Reading an antibody interface with a STAS domain-containing protein

A lone tyrosine, set in a loop among largely hydrophobic helical surfaces, marks the site on this target, a STAS domain-containing protein from Acetobacteraceae. The binder is an antibody Fv. Every structure and binding outcome described here comes from computational prediction, not measurement.

Target sequence: MASVTLPERLDTSAAFALKSEIEQAVKNAGGEQVSLDASGVTYLGGLCLQVLLASRCPLVAPSEPVVEAYGLFGVSAYLTEPLAPLKE

Starting design: VH: EVQLVQSGAEVKKPGSSVKVSCKASGYTFNKYIISWVRQAPGQGLEWMGEIAPELDVAYYAQKFQGRVTITADESTSTAYMELSSLRSEDTAVYYCARAPDKDYPVFDYWGQGTLVTVSS VL: NFMLTQPHSVSESPGKTVTISCTRSSGNIGESYVQWYQQRPGSAPTTVIYRNDERPSGVPDRFSGSIDSSSNSASLTISGLKTEDEADYYCQSLIPFFDFKVFGGGTKLTVL

Predicted starting complex, target first:
């Protein structure tokens, strides 16, 4: 399983780089599942949260701030089970 | 010249929905965040949510979760805000505003505003 | 979450100086940048101060911004008041953690 380590601070200014990094990791994985290591995240803004959801990658070891943010947005179900893959 | 041009005024009944458009010109649409801000008559500014068109993601203020949807169409450089289950307290002028990515916390250009009137 | 509280109205004579306060209800004002917007009647807001104390191009240097940690507030100061400065003024910041935008309640400036 390929993995992406998420940076400590995922605020609005980080959203474009975050999406680009995840997209590149998915492309490099060649169909293998990519997981997102959220253990080091201390700050998760709403835009970056939506980028994580839209990635359809599972989170691994989500930190307390990540769990709190998902709870606030009513998306806690996706802490362990990502959105279903999109069809092309 | 950067411009944000919004759709015209609307009169709506309670319980219906409204969709306001914001057509951008004079810059690279995908490189900037578009926020929506409303202002009830005689009241202050209230942030509703925002979209990053290149990322195709949006998020909303807690007050509007479940009632607002913000979208963007890159091919027409247009952002949209749809507010459902309208109530009289939703009567307001609705603005779109651009946030530059390098000076993120500032709204540097604003649309002219769209008056939405909700009357029973 | 926090609120930004502004005086409802202020007034001052042409040529004088006015200061409009923006007090944050909880946490620390310095955690997030403060912006100031001017709104003339019937018009959309325009930026007069961003990042606490910076002016956009075209904004006169008689507009200045500051923050004060001890009172947990931001201030917009307008010196050499002109009748064209008569407008509503809003402070704006963001809520750390979720990046929600928050506006102050607005201040009506009257130039008498």
């Amino acid at each position: 399983m390929a993995s992406v380590t998420l940076p400590e601070r995922l605020d609005t200014s980080a959203a474009f780089a975050l999406k680009s990094e995840i997209e590149q990791a998915v492309k490099n994985a060649g169909g293998e599942q990519v997981s997102l290591d959220a253990s080091g995240v201390t700050y998760l803004g709403g835009l970056c949260l939506q980028v994580l959801l839209a990635s359809r990658c599972p989170l691994v070891a989500p930190s307390e701030p990540v769990v709190e943010a998902y709870g606030l947005f009513g998306v806690s179900a996706y802490l362990t089970e990502p959105l279903a893959p999109l069809k092309e | 010249e950067v411009q944000l041009v919004q759709s015209g005024a609307e009169v709506k009944k309670p319980g219906s929905s409204v969709k306001v458009s914001c057509k951008a010109s004079g810059y690279t649409f995908n490189k900037y965040i578009i926020s929506w801000v409303r202002q009830a008559p005689g009241q202050g500014l209230e942030w509703m949510g925002e979209i990053a068109p290149e990322l195709d993601v949006a998020y909303y203020a807690q007050k509007f979760q479940g009632r607002v949807t913000i979208t963007a169409d890159e091919s027409t450089s247009t952002a949209y805000m749809e507010l459902s289950s309208l109530r009289s307290e939703d009567t307001a002028v609705y603005y779109c505003a651009r946030a530059p990515d390098k000076d993120y916390p500032v709204f540097d250009y604003w649309g002219q505003g769209t008056l939405v009137t909700v009357s029973s | 979450n926090f609120m930004l509280t502004q005086p409802h109205s202020v007034s001052e004579s042409p040529g004088k100086t006015v200061t409009i306060s923006c007090t944050r209800s909880s946490g620390n004002i310095g955690e997030s940048y403060v912006q100031w917007y001017q709104q003339r009647p019937g018009s959309a807001p325009t930026t007069v101060i961003y990042r606490n104390d910076e002016r956009p191009s075209g904004v006169p240097d008689r507009f200045s911004g500051s923050i004060d940690s001890s009172s947990n507030s931001a201030s917009l100061t307008i010196s050499g008041l002109k009748t064209e400065d008569e407008a509503d003024y809003y402070c704006q910041s963001l809520i750390p953690f979720f990046d929600f935008k928050v506006f102050g309640g607005g201040t009506k400036l009257t130039v008498l």

Binder residues carry H: for the heavy chain or L: for the light chain, and target residues have no prefix. Numbering runs sequentially along each chain. At the start, CDR-H2 lies against the helices bearing Phe16 and Leu47, while CDR-L3 reaches from Thr12 and the loop tyrosine, Tyr43, across to Leu72 and Phe73. Each design is made from the running best and compared with it.

Design 1. H:Pro100 to Lys changes a CDR-H3 residue that has no stable contact with the target. The mutation is predicted to be advantageous, and this design becomes the running best. The lysine makes no lasting contact either, so contacts do not explain the gain. Removing proline's backbone constraint may let the loop settle more favorably.

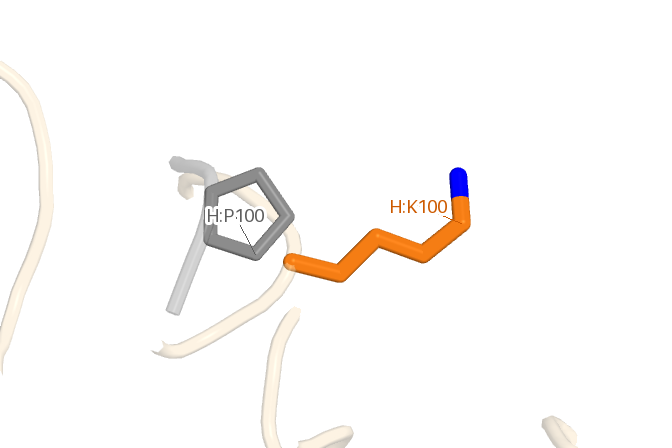
H:Pro100 to Lys, with no target residue near enough to draw; close-ups show the old side chain in gray, the new in orange and target residues in blue. Dashes in these pictures mark polar contacts in a single prediction; the text goes by what most predictions agree on, which may be fewer bonds.

Design 2. L:Phe98 to Tyr adds a hydroxyl to a CDR-L3 residue that rests on Ala69 and Leu72 and shares a backbone hydrogen bond with Gly46. This is predicted to be helpful and is carried forward. The tyrosine keeps those contacts and adds Phe73, while L:Phe97 gains a backbone hydrogen bond with Leu44. The ring probably sits a little differently, seating the loop more closely.

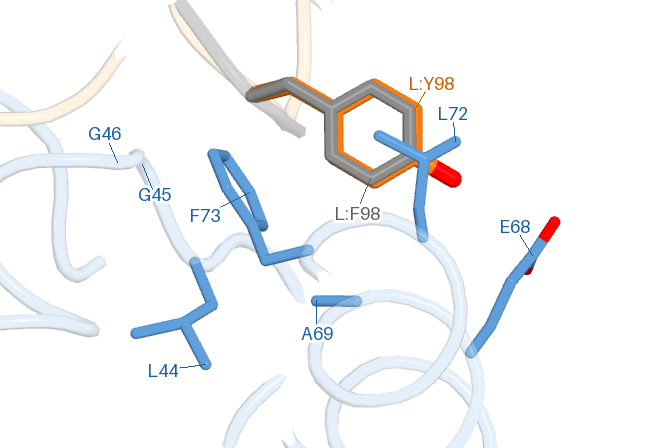
L:Phe98 to Tyr, with target residues including Leu44, Gly46, Ala69, Leu72 and Phe73.

Design 3. L:Tyr98 to Val puts a small branched side chain in place of the ring covering Ala69, Leu72 and Phe73. The change is predicted to be damaging, so tyrosine stays. Valine keeps the Gly46 bond but misses Ala69, and both H:Gln62 and L:Phe100 lose Leu72. It seems too short to fill the space that an aromatic ring spans.

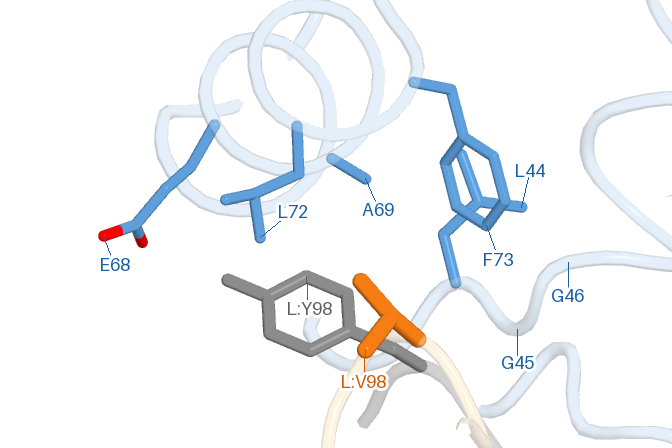
L:Tyr98 to Val, near Gly46, Ala69, Leu72 and Phe73.

Design 4. H:Ile33 to Val trims a carbon from the CDR-H1 side chain that leans on Leu47. It is predicted to be harmful and is dropped. Valine only grazes Leu47, and the contact of H:Asp103 with Ser13 and the bond from L:Phe97 to Leu44 disappear. Reduced hydrophobic reach is the likely cost.

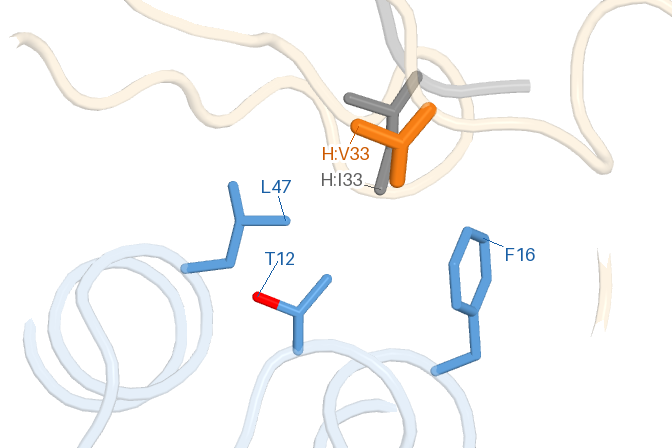
H:Ile33 to Val, with Thr12, Phe16 and Leu47.

Design 5. H:Glu54 to Ile replaces an acidic CDR-H2 residue lying against Phe16 with a hydrophobic one. The mutation is predicted to be severely damaging, and glutamate remains. The variant cannot be placed reliably on the target. Glutamate may suit this spot because its flexible stem can touch the ring while its charged tip stays in water.

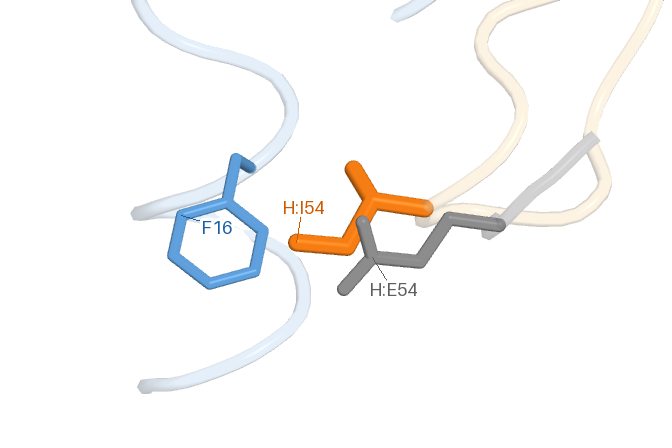
H:Glu54 to Ile, beside Phe16.

Design 6. H:Ile33 to Leu moves the branch point of the side chain touching Leu47 without changing its size. Predicted to be advantageous, it joins H:Lys100 and L:Tyr98 in the running best. Leucine touches both Phe16 and Leu47, and H:Val57 now meets Leu47 too, although H:Asp103 leaves Ser13. Branching farther from the backbone plausibly lets it bridge the two helices.

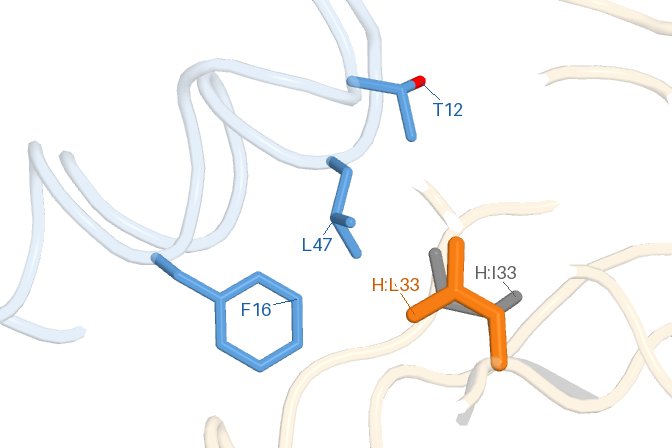
H:Ile33 to Leu, with Thr12, Phe16 and Leu47.

Design 7. L:Tyr98 to Arg brings a positive charge to the position that covers Ala69, Leu72 and Phe73. This is predicted to be very harmful and is not kept. No dependable arrangement of the complex emerges. The nonpolar patch probably offers little to repay the cost of stripping water from a charged group.

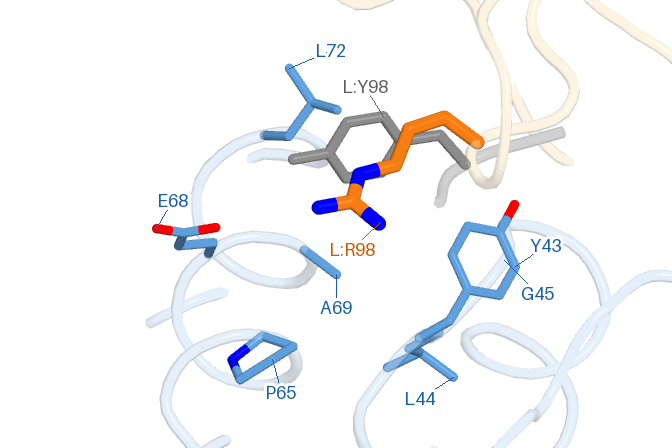
L:Tyr98 to Arg, with target residues including Tyr43, Glu68, Ala69 and Leu72.

Design 8. H:Leu55 to Val shortens a CDR-H2 residue that touches Ala15, Phe16 and Lys19, with a backbone hydrogen bond to the last. The effect is predicted to be strongly damaging, so leucine stays. Valine retains all these partners, but H:Leu33 slips from Phe16 to Thr12, H:Gln62 leaves Leu72, and L:Asp99 loses its bond to the Thr12 backbone. The binder may have to shift to keep the shorter side chain in contact.

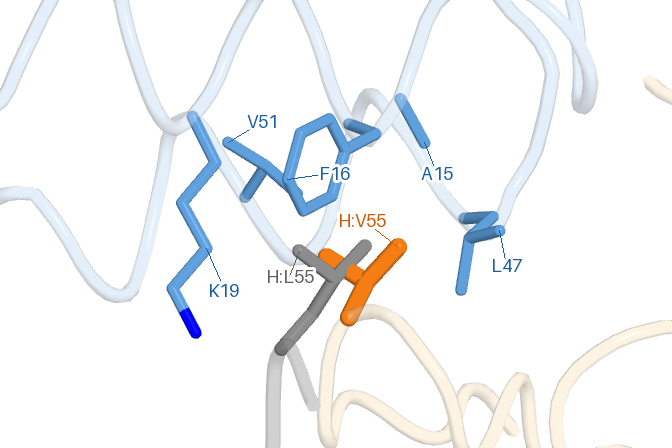
H:Leu55 to Val, among Ala15, Phe16, Lys19, Leu47 and Val51.

Design 9. L:Leu94 to Asn puts a polar side chain at a CDR-L3 position that only brushes Tyr43. It is predicted to be highly harmful and is set aside. Asparagine has no persistent target contact. H:Leu33 and H:Glu54 lose Phe16 and H:Leu55 stops packing against Lys19, while heavy-chain framework residues pick up Phe73, Gly74 and Val75. This suggests that the leucine supports the loop and thereby helps orient the whole binder.

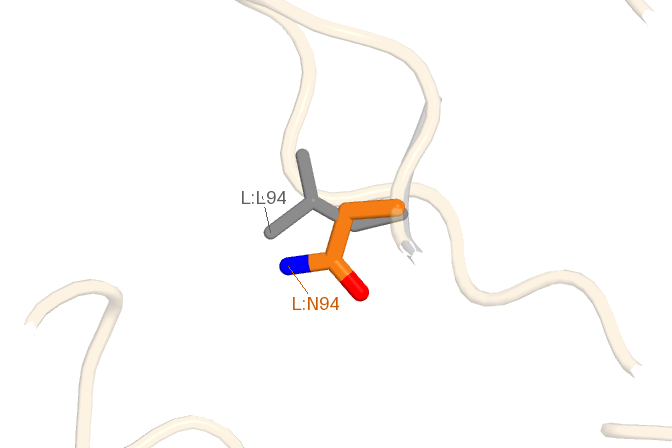
L:Leu94 to Asn, with the old binder overlaid on the new pose and no target residue close enough to draw.

Design 10. L:Phe100 to Leu removes a CDR-L3 ring that lies against Leu72 and Phe73. The mutation is predicted to be damaging, leaving the running best unchanged. Leucine holds Phe73 but not Leu72, and a new contact between H:Leu55 and Leu47 does not compensate. The broader ring likely covers this patch better.

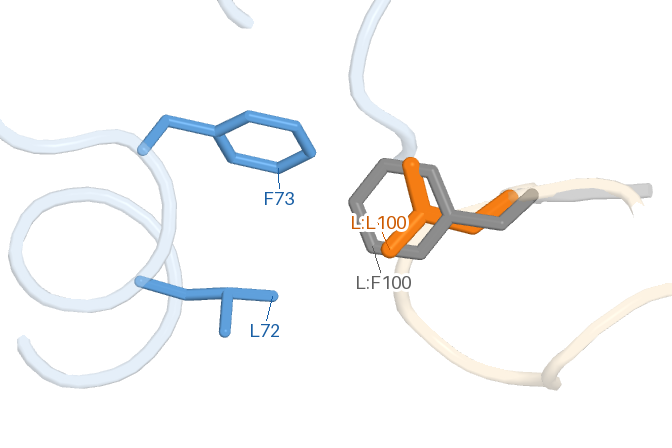
L:Phe100 to Leu, beside Leu72 and Phe73.

Design 11. H:Ala58 to Thr enlarges a CDR-H2 residue in marginal contact with Gln50. This is predicted to be severely harmful, and alanine is retained. The complex is too uncertain for contacts to be read. One possibility is that the branched threonine crowds the strand carrying H:Val57 and H:Tyr59.

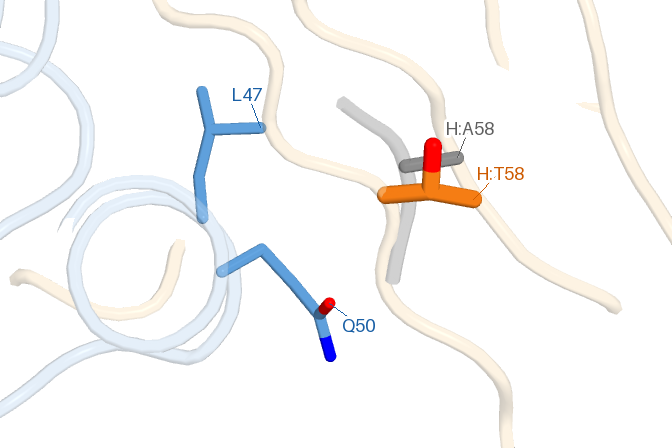
H:Ala58 to Thr, with the variant overlaid on the earlier pose near Leu47 and Gln50.

Design 12. H:Val57 to Ile adds a carbon to a CDR-H2 side chain nestled among Leu47, Gln50 and Val51. The addition is predicted to be very damaging and is discarded. Isoleucine keeps the same neighbors and H:Lys102 gains Asp11, but H:Leu33 loses Phe16 and H:Gln62 loses Leu72. Extra bulk in an already filled space may nudge the binder out of position.

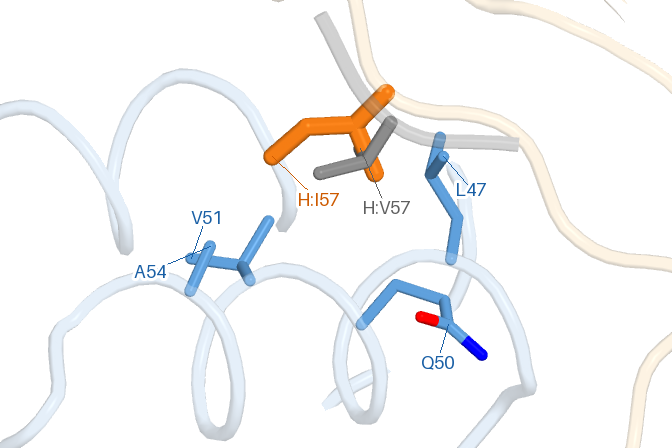
H:Val57 to Ile, with Leu47, Gln50, Val51 and Ala54.

Design 13. H:Tyr59 to Ser takes away the CDR-H2 ring that sits over Gly46 and Leu47. It is predicted to be harmful, so tyrosine remains. Serine still touches both, and H:Gln65 and L:Ile95 gain Gly74 and Leu72 respectively. However, H:Leu33 trades Phe16 for Thr12, and L:Phe97 loses its hydrogen bond to Tyr43. The ring may act as a spacer that sets the binder's angle.

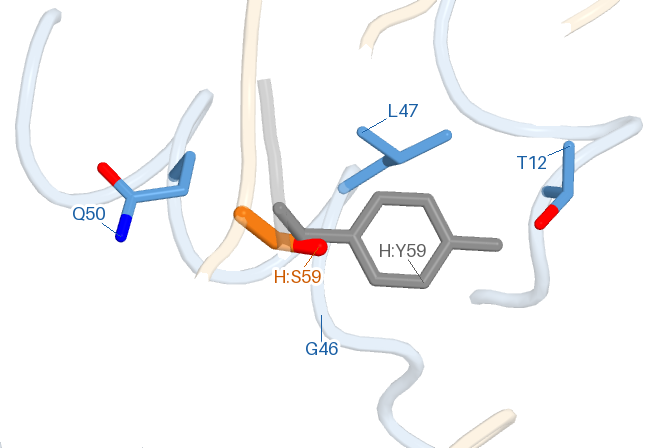
H:Tyr59 to Ser, with Thr12, Gly46, Leu47 and Gln50.

Design 14. H:Leu33 to Tyr places an aromatic ring at the position bridging Phe16 and Leu47. The mutation is predicted to be strongly damaging and is not adopted. No trustworthy pose results. Taken with valine and isoleucine, this suggests a space that rewards leucine's reach but cannot hold a large ring with a polar tip.

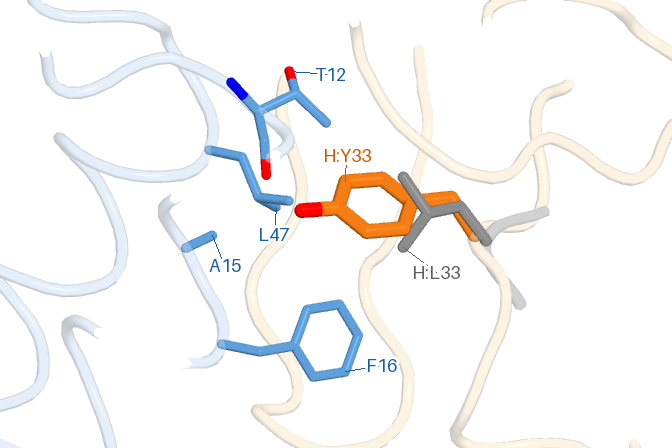
H:Leu33 to Tyr, with the variant overlaid on the earlier pose near Thr12, Ala15, Phe16 and Leu47.

Design 15. H:Glu54 to Asn substitutes a shorter, neutral polar residue for the one against Phe16. This is predicted to be very harmful, and glutamate stays. Asparagine makes no stable contact, H:Leu33 loses Phe16, and H:Leu55 no longer packs against Lys19, while contacts rearrange around Pro65, Leu72 and Phe73. Since isoleucine also fares badly, glutamate's length, its charge or both probably matter.

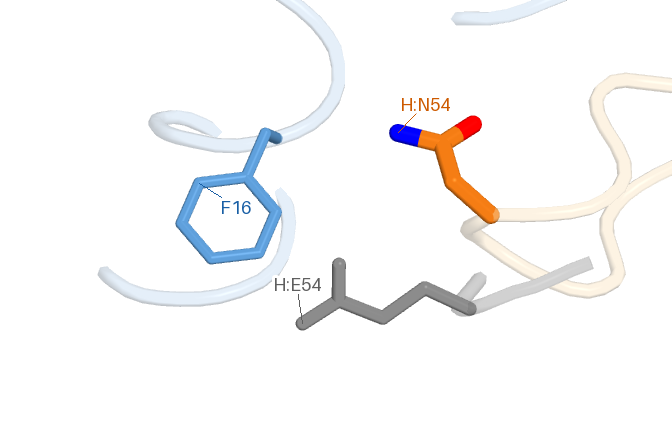
H:Glu54 to Asn, beside Phe16.

Design 16. H:Asp103 to Gly removes a CDR-H3 side chain with no lasting target contact in the running best. The change is predicted to be severely damaging and is left behind. Glycine has no such contact either, so the contacts offer no explanation. Added flexibility or lost charge might unsettle the loop.

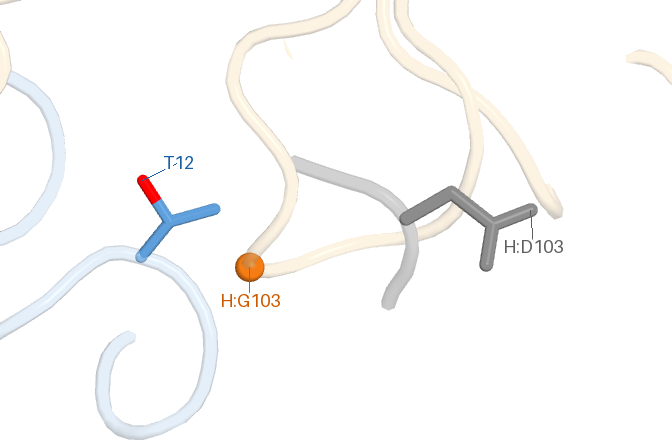
H:Asp103 to Gly near Thr12, with the old binder overlaid on the new pose.

Design 17. L:Asp99 to Tyr replaces a CDR-L3 residue that hydrogen bonds to Tyr43 and to the backbone and side chain of Thr12, while resting against Tyr43 and Gly45. It is predicted to be highly harmful, so aspartate is kept. The variant has no reliable placement. A bulky ring probably cannot reproduce the compact carboxylate's hydrogen bonds.

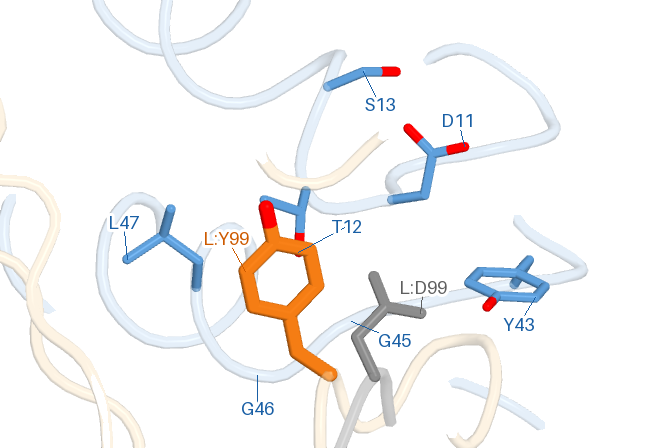
L:Asp99 to Tyr, with the variant overlaid on the earlier pose near Asp11, Thr12, Tyr43 and Gly45.

The overall best is design 6, which carries H:Pro100 to Lys, L:Phe98 to Tyr and H:Ile33 to Leu. Together these are predicted to be strongly advantageous relative to the start, though confidence in the modelled interface is only moderate.

Final design: VH: EVQLVQSGAEVKKPGSSVKVSCKASGYTFNKYLISWVRQAPGQGLEWMGEIAPELDVAYYAQKFQGRVTITADESTSTAYMELSSLRSEDTAVYYCARAKDKDYPVFDYWGQGTLVTVSS VL: NFMLTQPHSVSESPGKTVTISCTRSSGNIGESYVQWYQQRPGSAPTTVIYRNDERPSGVPDRFSGSIDSSSNSASLTISGLKTEDEADYYCQSLIPFYDFKVFGGGTKLTVL

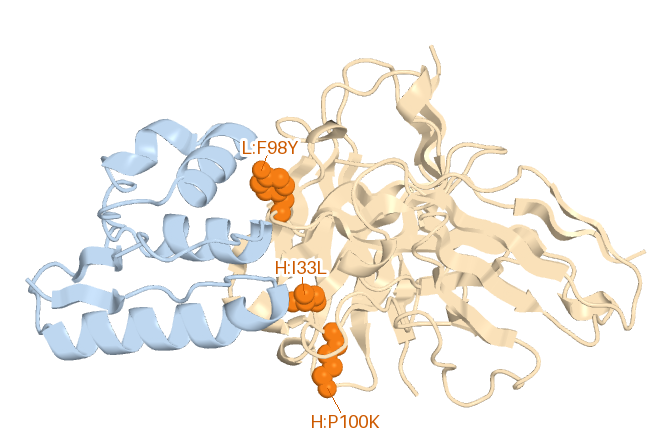
The whole final complex, with the target in pale blue, the binder in pale orange and side chains that differ from the start as orange spheres.

The predictions favor a binder that covers two hydrophobic patches and satisfies the polar groups between them. Around Phe16 and Leu47, shape appears to matter as much as hydrophobicity: leucine is preferred at H:33 and H:55, valine at H:57, tyrosine at H:59 and glutamate at H:54. The patch formed by Ala69, Leu72 and Phe73 favors aromatic rings, with tyrosine at L:98 and phenylalanine at L:100. Between the patches, aspartate at L:99 supplies hydrogen bonds to Thr12 and Tyr43, and the backbone of L:Tyr98 pairs with Gly46.

Residues with little or no target contact count too, and the predictions prefer H:Ala58, H:Lys100, H:Asp103 and L:Leu94 to the alternatives tried. They argue against added bulk at H:33, H:57, H:58 or L:99, shorter side chains at H:33, H:54 or H:55, loss of the rings at H:59, L:98 or L:100, and arginine at L:98. Even a mutation that keeps its own contacts can be predicted to be harmful, so the whole interface deserves inspection after each change.